Our target is a DUF1652 domain-containing protein from an unclassified Pseudomonas.

Target sequence: MFSLSYIRRTLEKSFAPLACECTVGADARLTVRIFDRDTGRVDLVVTGITIEKLRSAEAVAKMVDELRYEIDGNTLRAAQVAE

Starting antibody Fv, numbered sequentially along each chain: VH: EVQLVESGGDLVKPGGSLKLSCAASRFTFSEYSMSWVRQTPDKRLEWVATILALFGTTYYPDSVKGRFTISRDNAKNTLYLQMSSLRSEDTAMYYCARQDGQALMYWGQGTSVTVSS VL: DVVMTQTPLSLPVSLGDQASISCRSSQSLVNSQGNNLLHWYLQKPGQSPKVLMYKASNRYSGVSDRFSGSGSGTDFTLKISRVEAEDLGVYFCSQNLGGSHTFGAGTKLELK

Predicted structure:
Amino acid sequence: MFSLSYIRRTLEKSFAPLACECTVGADARLTVRIFDRDTGRVDLVVTGITIEKLRSAEAVAKMVDELRYEIDGNTLRAAQVAE
Amino acid sequence: EVQLVESGGDLVKPGGSLKLSCAASRFTFSEYSMSWVRQTPDKRLEWVATILALFGTTYYPDSVKGRFTISRDNAKNTLYLQMSSLRSEDTAMYYCARQDGQALMYWGQGTSVTVSS
Amino acid sequence: DVVMTQTPLSLPVSLGDQASISCRSSQSLVNSQGNNLLHWYLQKPGQSPKVLMYKASNRYSGVSDRFSGSGSGTDFTLKISRVEAEDLGVYFCSQNLGGSHTFGAGTKLELK
């Protein structure tokens, strides 16, 4: 089952207070942008997500887990540079 | 319960290549990110590769980057580690592990790789 | 890389003793959800490592309540309230803030 609205709501809930922008291009590929609304700092951009892979609530939850894994890794690398 | 069985460990010469396999069963393999971790003779644990389930993103430490390639075949429920340009410091017991998003929750029994002249 | 420092490296005990193992990271292990991504593994003699604790304080299924984990940020502790023979082995802490894992050097829990 596919619902772009469900995906958008889930991402927004999952990454609050970070802003989440979810767009679908003409090729039916999803782009997710996760960013700090106050500063504009972009924490993650993932493009080219095949919507057919997001057929269930479980699939969307696993996408959230992988997005978080990548964001957490970016935060760690940023902290290492600032030292 | 989750089962992971590694194979393909061998004695190889420096500069050689080896491909390890990890047969997964009793869970939906394609839904889980997977990692390889090695234990060196001094008993230290060193992570060597991760592949994410959905995005297929791969991660490696600098010590193996460019020499090791993690891959998976979801149709065969099998994880792979292709190793090339092997060095004596790659000698270790190699474990595959299922990553549950936070931790390496399940580990196999390991396969032994020895790199020696 | 995040450096994980365990102390002590060897911990001789008598059965029934309390035991305490320390793990310190070179950087905060708090993730974007506020979880401490610090995990504990036990490797018994002749076996592969097995998860003991995840996210600092959560016991994996079937792990005795004699084990407790605590700490936040960079300083973490694993405690065993009454050491039993099956607890002997090497304890590793690790971090997995996305894109990598690093492990402490291990603490060997052994009989005096």

Every structure and outcome here is a computed prediction, and none has been measured in a lab.

We begin with H:Leu52 to Trp and L:Gln27 to Ser, where H: and L: mark the binder's heavy and light chains and target residues go unprefixed. Carrying these swaps, the binder is predicted to attach less firmly. In our baseline, the best design so far, H:Leu52 in CDR-H2 rests against Tyr69 and Glu70, and L:Gln27 in CDR-L1 meets Gln80. The candidate cannot be placed reliably, so crowding by the big indole is only a guess.

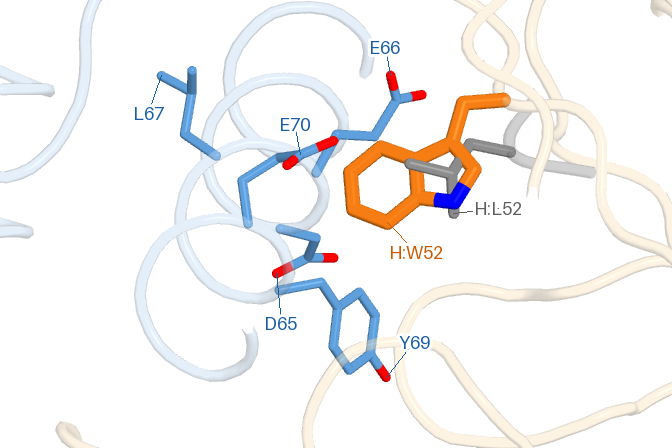
H:Leu52 to Trp near Glu66, Tyr69 and Glu70, with the old side chain gray, the new one orange and target residues blue. These views use one predicted model apiece and draw its polar contacts as dashes; a bond that most other predictions lack is treated as absent in the text.

For H:Leu52 to Ile with L:Gln33 to Asn, the predicted effect on affinity is detrimental. The shorter amide in CDR-L1 still meets Arg68. Isoleucine, though, trades Glu70 for Glu66, while H:Thr57 loses its hydrogen bond to Glu70 and H:Phe55 leaves Met63. Branching closer to the backbone may unsettle CDR-H2.

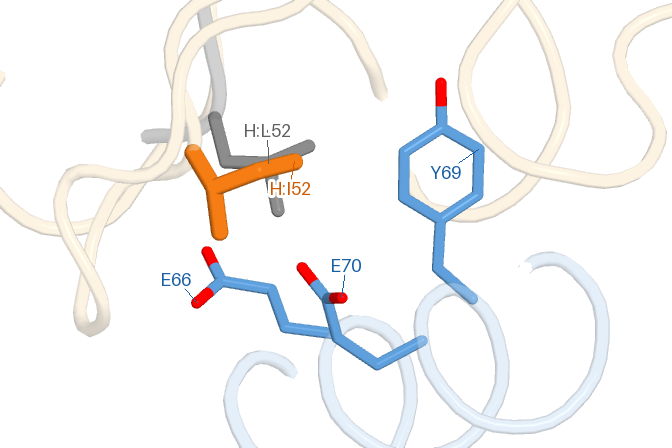
H:Leu52 to Ile beside the target's Glu66, Tyr69 and Glu70.

With H:Gln99 to Glu and H:Ala103 to Asp, both in CDR-H3, predicted binding is about level with the baseline. H:Gln99 hydrogen-bonds to Tyr69, which the glutamate only grazes, and neither residue at H:103 holds a steady contact. New packing of H:Leu54 against Ile49 and H:Phe55 against Glu70 may compensate. We keep the baseline.

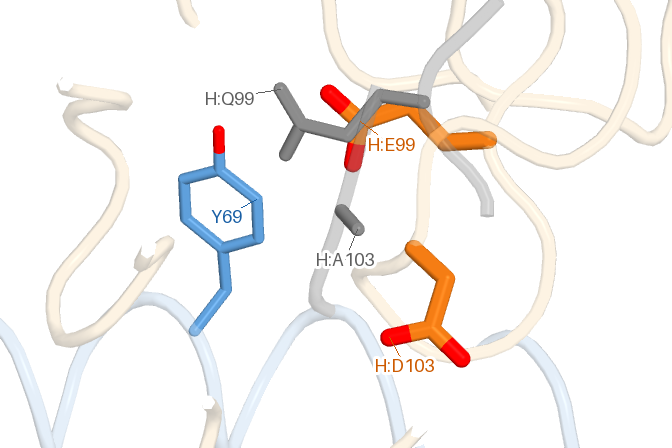
H:Gln99 to Glu and H:Ala103 to Asp, with the target's Tyr69.

Introducing H:Leu54 to Tyr and L:Gly98 to Asn is expected to lower binding. H:Leu54 in CDR-H2 lies against Lys53 and Met63, its backbone bonded to Glu66, while L:Gly98 in CDR-L3 just skims the target. Both swaps add bulk, but without a trustworthy model of this complex we cannot tell which matters.

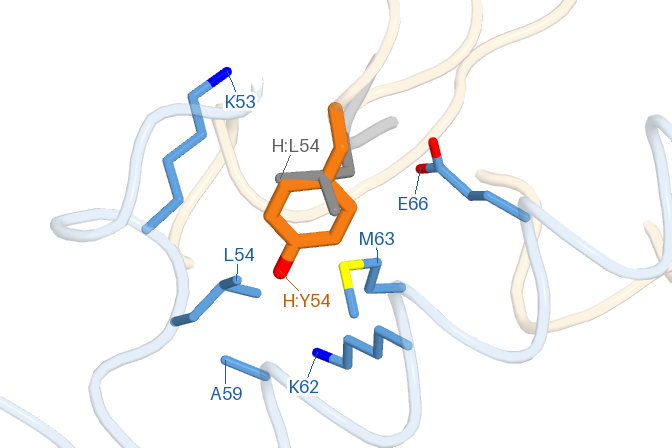
H:Leu54 to Tyr among the target's Lys53, Met63 and Glu66.

Carrying H:Leu54 to Arg and L:Ser32 to Met, the binder is predicted to hold far less firmly. L:Ser32 in CDR-L1 hydrogen-bonds to Arg68 and Asp72, and methionine has no hydroxyl to offer them. Arginine would bring positive charge toward Lys53. Either could hurt, though the candidate's position is too uncertain to check.

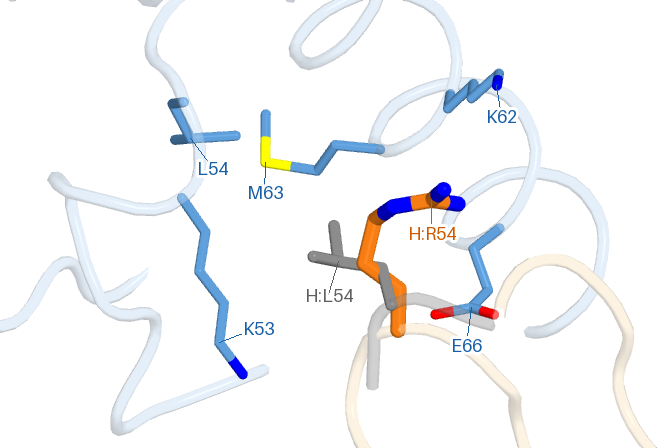
H:Leu54 to Arg near the target's Lys53, Lys62, Met63 and Glu66.

For H:Gln99 to Trp with L:Ser100 to Leu, the computed effect on affinity is severely detrimental. Both original residues sit by Tyr69, the glutamine bonding to it and the CDR-L3 serine brushing it. Perhaps that space cannot take both larger side chains, but no dependable arrangement emerges to show us.

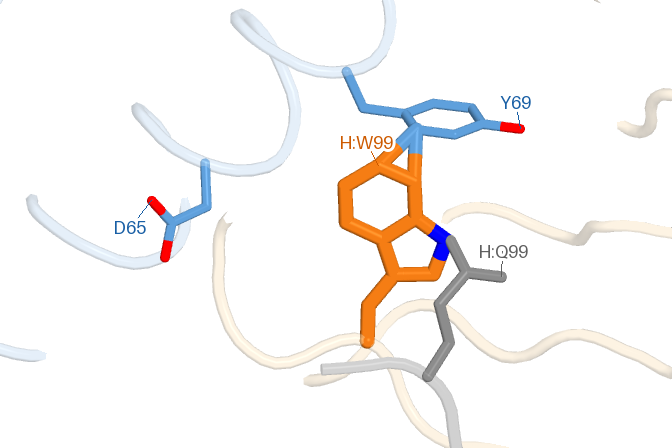
H:Gln99 to Trp beside the target's Asp65 and Tyr69.

Put L:Gln95 to Phe and L:Leu97 to Gln into CDR-L3, and predicted binding falls far below the baseline. L:Gln95 has no lasting target contact, so a ring there might disturb the loop itself. L:Leu97 leans on Asp72 and Leu76, and glutamine would offer less hydrophobic surface. The new contacts cannot be read with confidence.

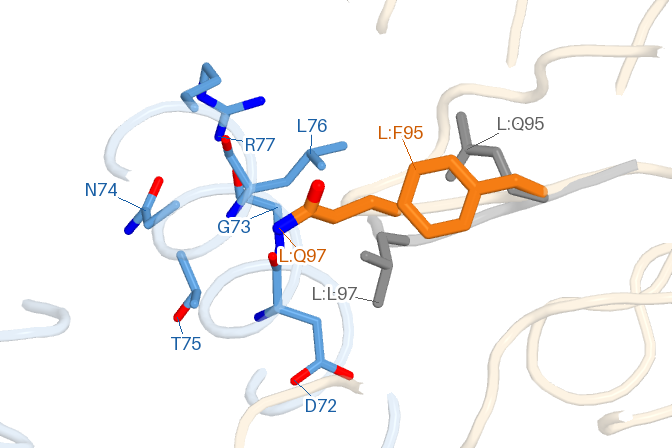
L:Leu97 to Gln and L:Gln95 to Phe, laid onto the earlier design's pose, with the target's Asp72 through Arg77.

Introducing L:Leu37 to Lys and L:Gly99 to Tyr is predicted to weaken binding. The tyrosine, in CDR-L3, keeps glycine's backbone bond to Tyr69, packs against Tyr69 and Gly73, and hydrogen-bonds to Arg77. Over in CDR-L1, however, lysine gives up leucine's faint touch on Asp72, and L:Ser32 loses its bond to Arg68. Losses in one loop may outweigh gains in another.

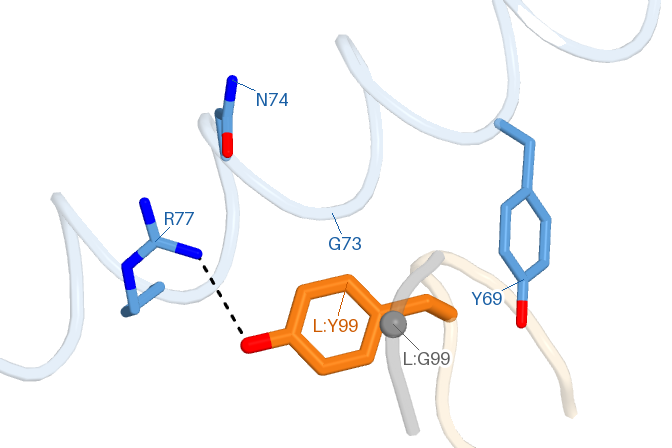
L:Gly99 to Tyr with the target's Tyr69, Gly73, Asn74 and Arg77.

Carrying H:Gln99 to Leu and L:Gln33 to Asn, the binder is expected to attach more firmly, and this candidate becomes the baseline. Leucine drops the hydrogen bond to Tyr69 but still packs against it, so that bond appears dispensable. L:Asn33 stays on Arg68, and H:Leu54 picks up Ile49. A nonpolar neighbour may suit the ring of Tyr69, though we cannot credit either swap alone.

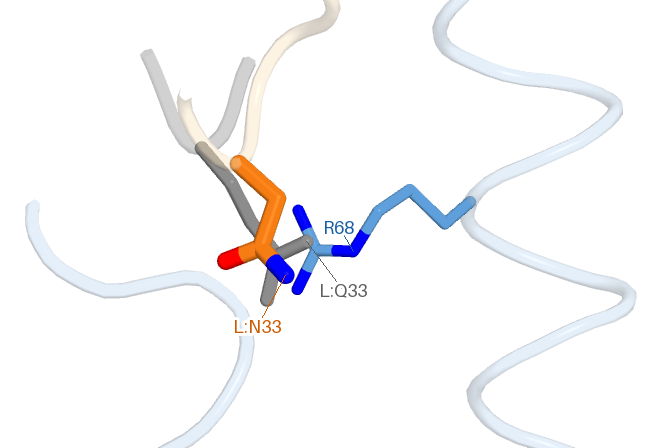
L:Gln33 to Asn beside the target's Arg68.

For H:Leu54 to Tyr with L:Gly99 to Glu, the modelled effect on affinity is unfavorable. The glutamate adds packing on Tyr69 and a salt bridge to Arg77. The tyrosine keeps Lys53 and Met63 but exchanges hydrophobic Ile49 for charged Lys62 and Glu66. Its ring may fit this patch less well than leucine does.

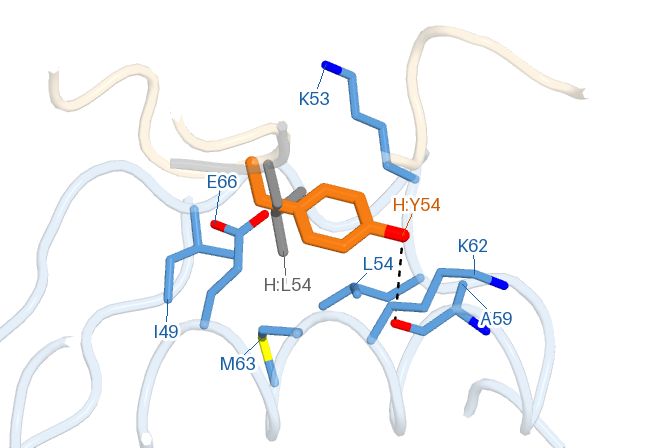
H:Leu54 to Tyr with the target's Ile49, Lys53, Lys62, Met63 and Glu66.

With H:Glu31 to Leu and L:Gly99 to Phe, predicted binding rises above the baseline, and we carry both forward. In CDR-H1, H:Glu31 touches Lys62 but sits near the like charge of Glu58; leucine removes that charge and settles against Glu58 and Ala59. The phenylalanine keeps the backbone bond to Tyr69 and spreads across Tyr69, Glu70, Gly73, Asn74 and Arg77. Hydrogen bonds also appear from H:Tyr32 to Glu58 and from H:Gln102 to Asp72. Relieving repulsion and covering the helix could both contribute.

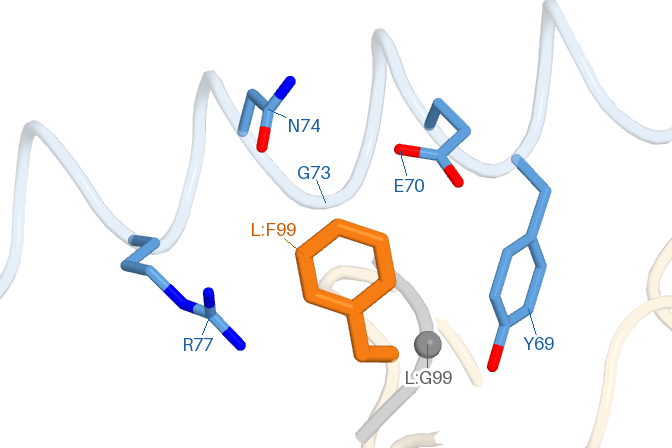
L:Gly99 to Phe with the target's Tyr69, Glu70, Gly73, Asn74 and Arg77.

Introducing H:Thr57 to Tyr and L:Leu97 to Arg is predicted to raise binding, and both join the baseline. In CDR-H2, the tyrosine replaces a hydrogen bond to Glu70 with packing. The arginine still lies against Asp72, as leucine does, and adds hydrogen bonds to that residue's backbone and to Thr75. H:Leu52 also gains Glu66. A long, positive donor plausibly suits this acidic stretch, although its share of the gain is unknown.

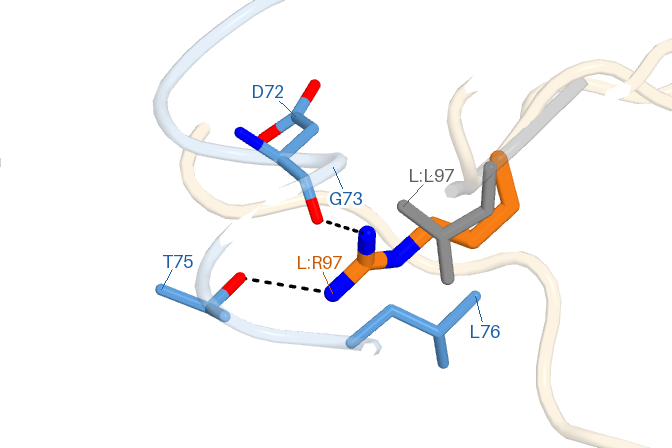
L:Leu97 to Arg near the target's Asp72, Thr75 and Leu76.

Carrying H:Phe55 to Tyr and L:Leu37 to Met, the binder is predicted to attach much less firmly. H:Phe55 in CDR-H2 nestles among Val46, Ile49, Met63 and Leu67, between strand and helix. Tyrosine leaves the helix and bonds to the backbone of Thr47 and Ile49, while H:Leu54 loses Lys53 and Met63. That suggests a hydroxyl is unwelcome in this greasy site. Still, the methionine loses leucine's light touch on Asp72, and H:Gln102 loses its bond there too.

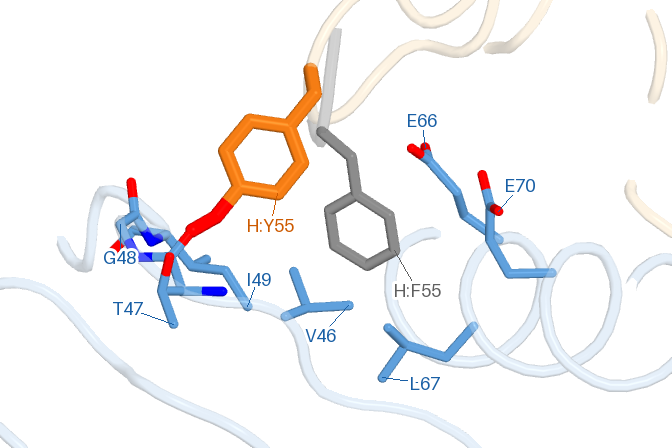
H:Phe55 to Tyr among the target's Val46, Thr47, Ile49 and Leu67.

For H:Leu54 to Tyr with L:Phe99 to Tyr, the expected effect on affinity is detrimental. H:Tyr54 bonds to the backbone of Thr50, and L:Tyr99 to Asn74 and the backbone of Glu70. But the light-chain ring leaves Arg77, and H:Phe55 comes off Glu70. Extra hydrogen bonds apparently need not repay disturbed packing.

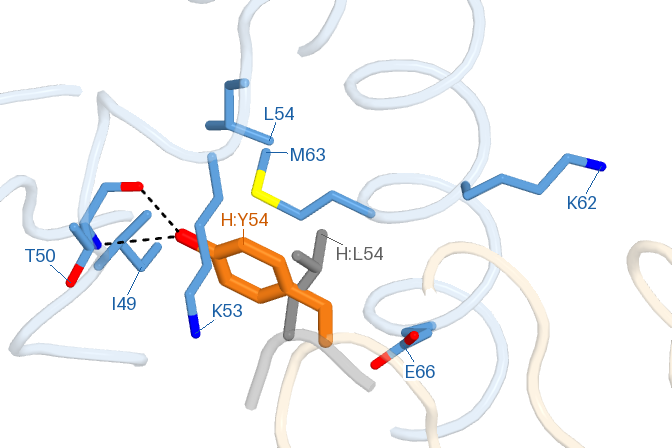
H:Leu54 to Tyr near the target's Ile49, Thr50, Lys53 and Met63.

Put H:Tyr32 to Arg and L:Asn31 to Asp on the binder, and computed binding drops below the baseline. In CDR-H1, arginine forfeits the hydrogen bond to Glu58 and lies against positive Lys62. In CDR-L1, aspartate faces negative Asp72, to which asparagine bonds, and neighbouring L:Ser32 loses its bond to Arg68. Each swap trades a hydrogen bond for a like-charge encounter, so both probably cost something.

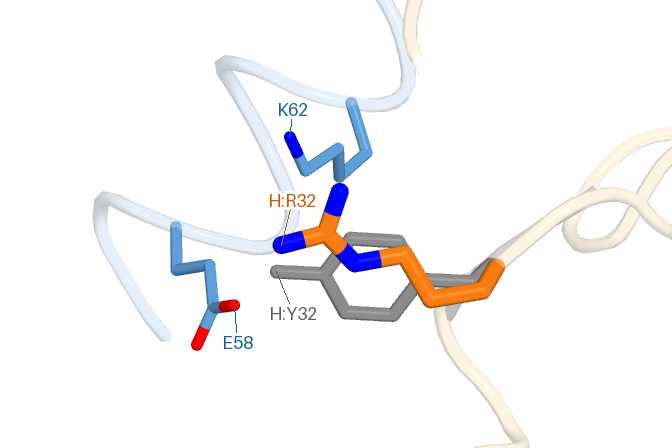
H:Tyr32 to Arg with the target's Glu58 and Lys62.

Introducing H:Leu52 to Ile and L:Gly98 to Glu is predicted to lower binding sharply. Isoleucine again misses Glu70, and H:Gln102 loses its bond to Asp72. The glutamate, like glycine, only skims Tyr69, Gly73 and Leu76. Negative charge near an acidic helix may hurt, but these contacts hardly explain so large a drop.

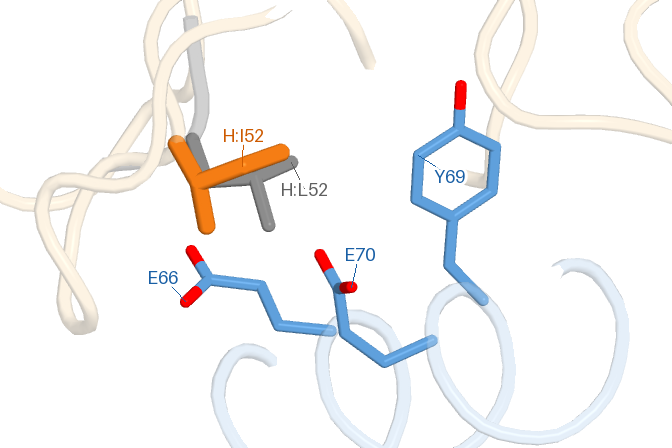
H:Leu52 to Ile with the target's Glu66, Tyr69 and Glu70.

Carrying H:Leu52 to Ile and L:Leu37 to Gly, the binder is expected to hold less firmly. Once more, isoleucine lacks leucine's contact with Glu70. Glycine makes no steady contact, and the bonds from L:Asn31 to Asp72 and L:Ser32 to Arg68 disappear. L:Leu37 scarcely reaches the target, so it may serve to brace CDR-L1.

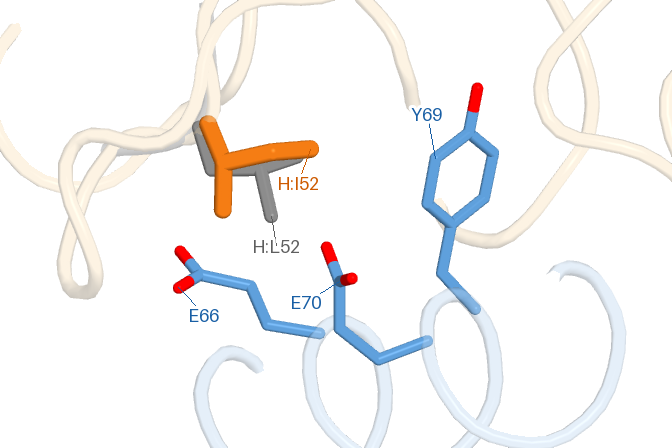
H:Leu52 to Ile alongside the target's Glu66, Tyr69 and Glu70.

Our best design therefore combines H:Glu31 to Leu, H:Thr57 to Tyr, H:Gln99 to Leu, L:Gln33 to Asn, L:Leu97 to Arg and L:Gly99 to Phe. Its interface is modelled with confidence, and its predicted binding is far better than the starting design's.

Final sequence: VH: EVQLVESGGDLVKPGGSLKLSCAASRFTFSLYSMSWVRQTPDKRLEWVATILALFGYTYYPDSVKGRFTISRDNAKNTLYLQMSSLRSEDTAMYYCARLDGQALMYWGQGTSVTVSS VL: DVVMTQTPLSLPVSLGDQASISCRSSQSLVNSNGNNLLHWYLQKPGQSPKVLMYKASNRYSGVSDRFSGSGSGTDFTLKISRVEAEDLGVYFCSQNRGFSHTFGAGTKLELK

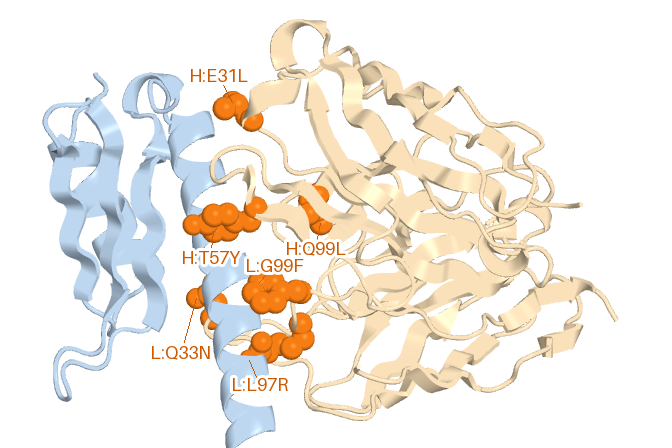
The whole final complex, with the target pale blue, the binder pale orange and side chains that differ from the start as orange spheres.

So what does this target want? The predictions favor a hydrophobic CDR-H2: H:Phe55 in the patch formed by Val46, Ile49, Met63 and Leu67, leucines at H:52 and H:54, and backbone hydrogen bonds to Glu66. Around Tyr69 and Glu70, they favor aromatic cover from H:Tyr57, H:Tyr59 and L:Phe99, with leucine at H:99. Asp72 is best met by hydrogen-bond donors, namely L:Asn31, L:Ser32, L:Arg97 and H:Gln102, and Glu58 by uncharged H:Leu31 and H:Tyr32.

Because the swaps come in pairs, each single-position lesson is an inference. With that caution, the predictions favor avoiding like charges beside Glu58, Lys62 and Asp72, isoleucine or tryptophan at H:52, tyrosine or arginine at H:54, a hydroxyl on H:Phe55 and tryptophan at H:99. They also favor leaving L:Leu37 and L:Gly98 alone, however little those residues touch the target.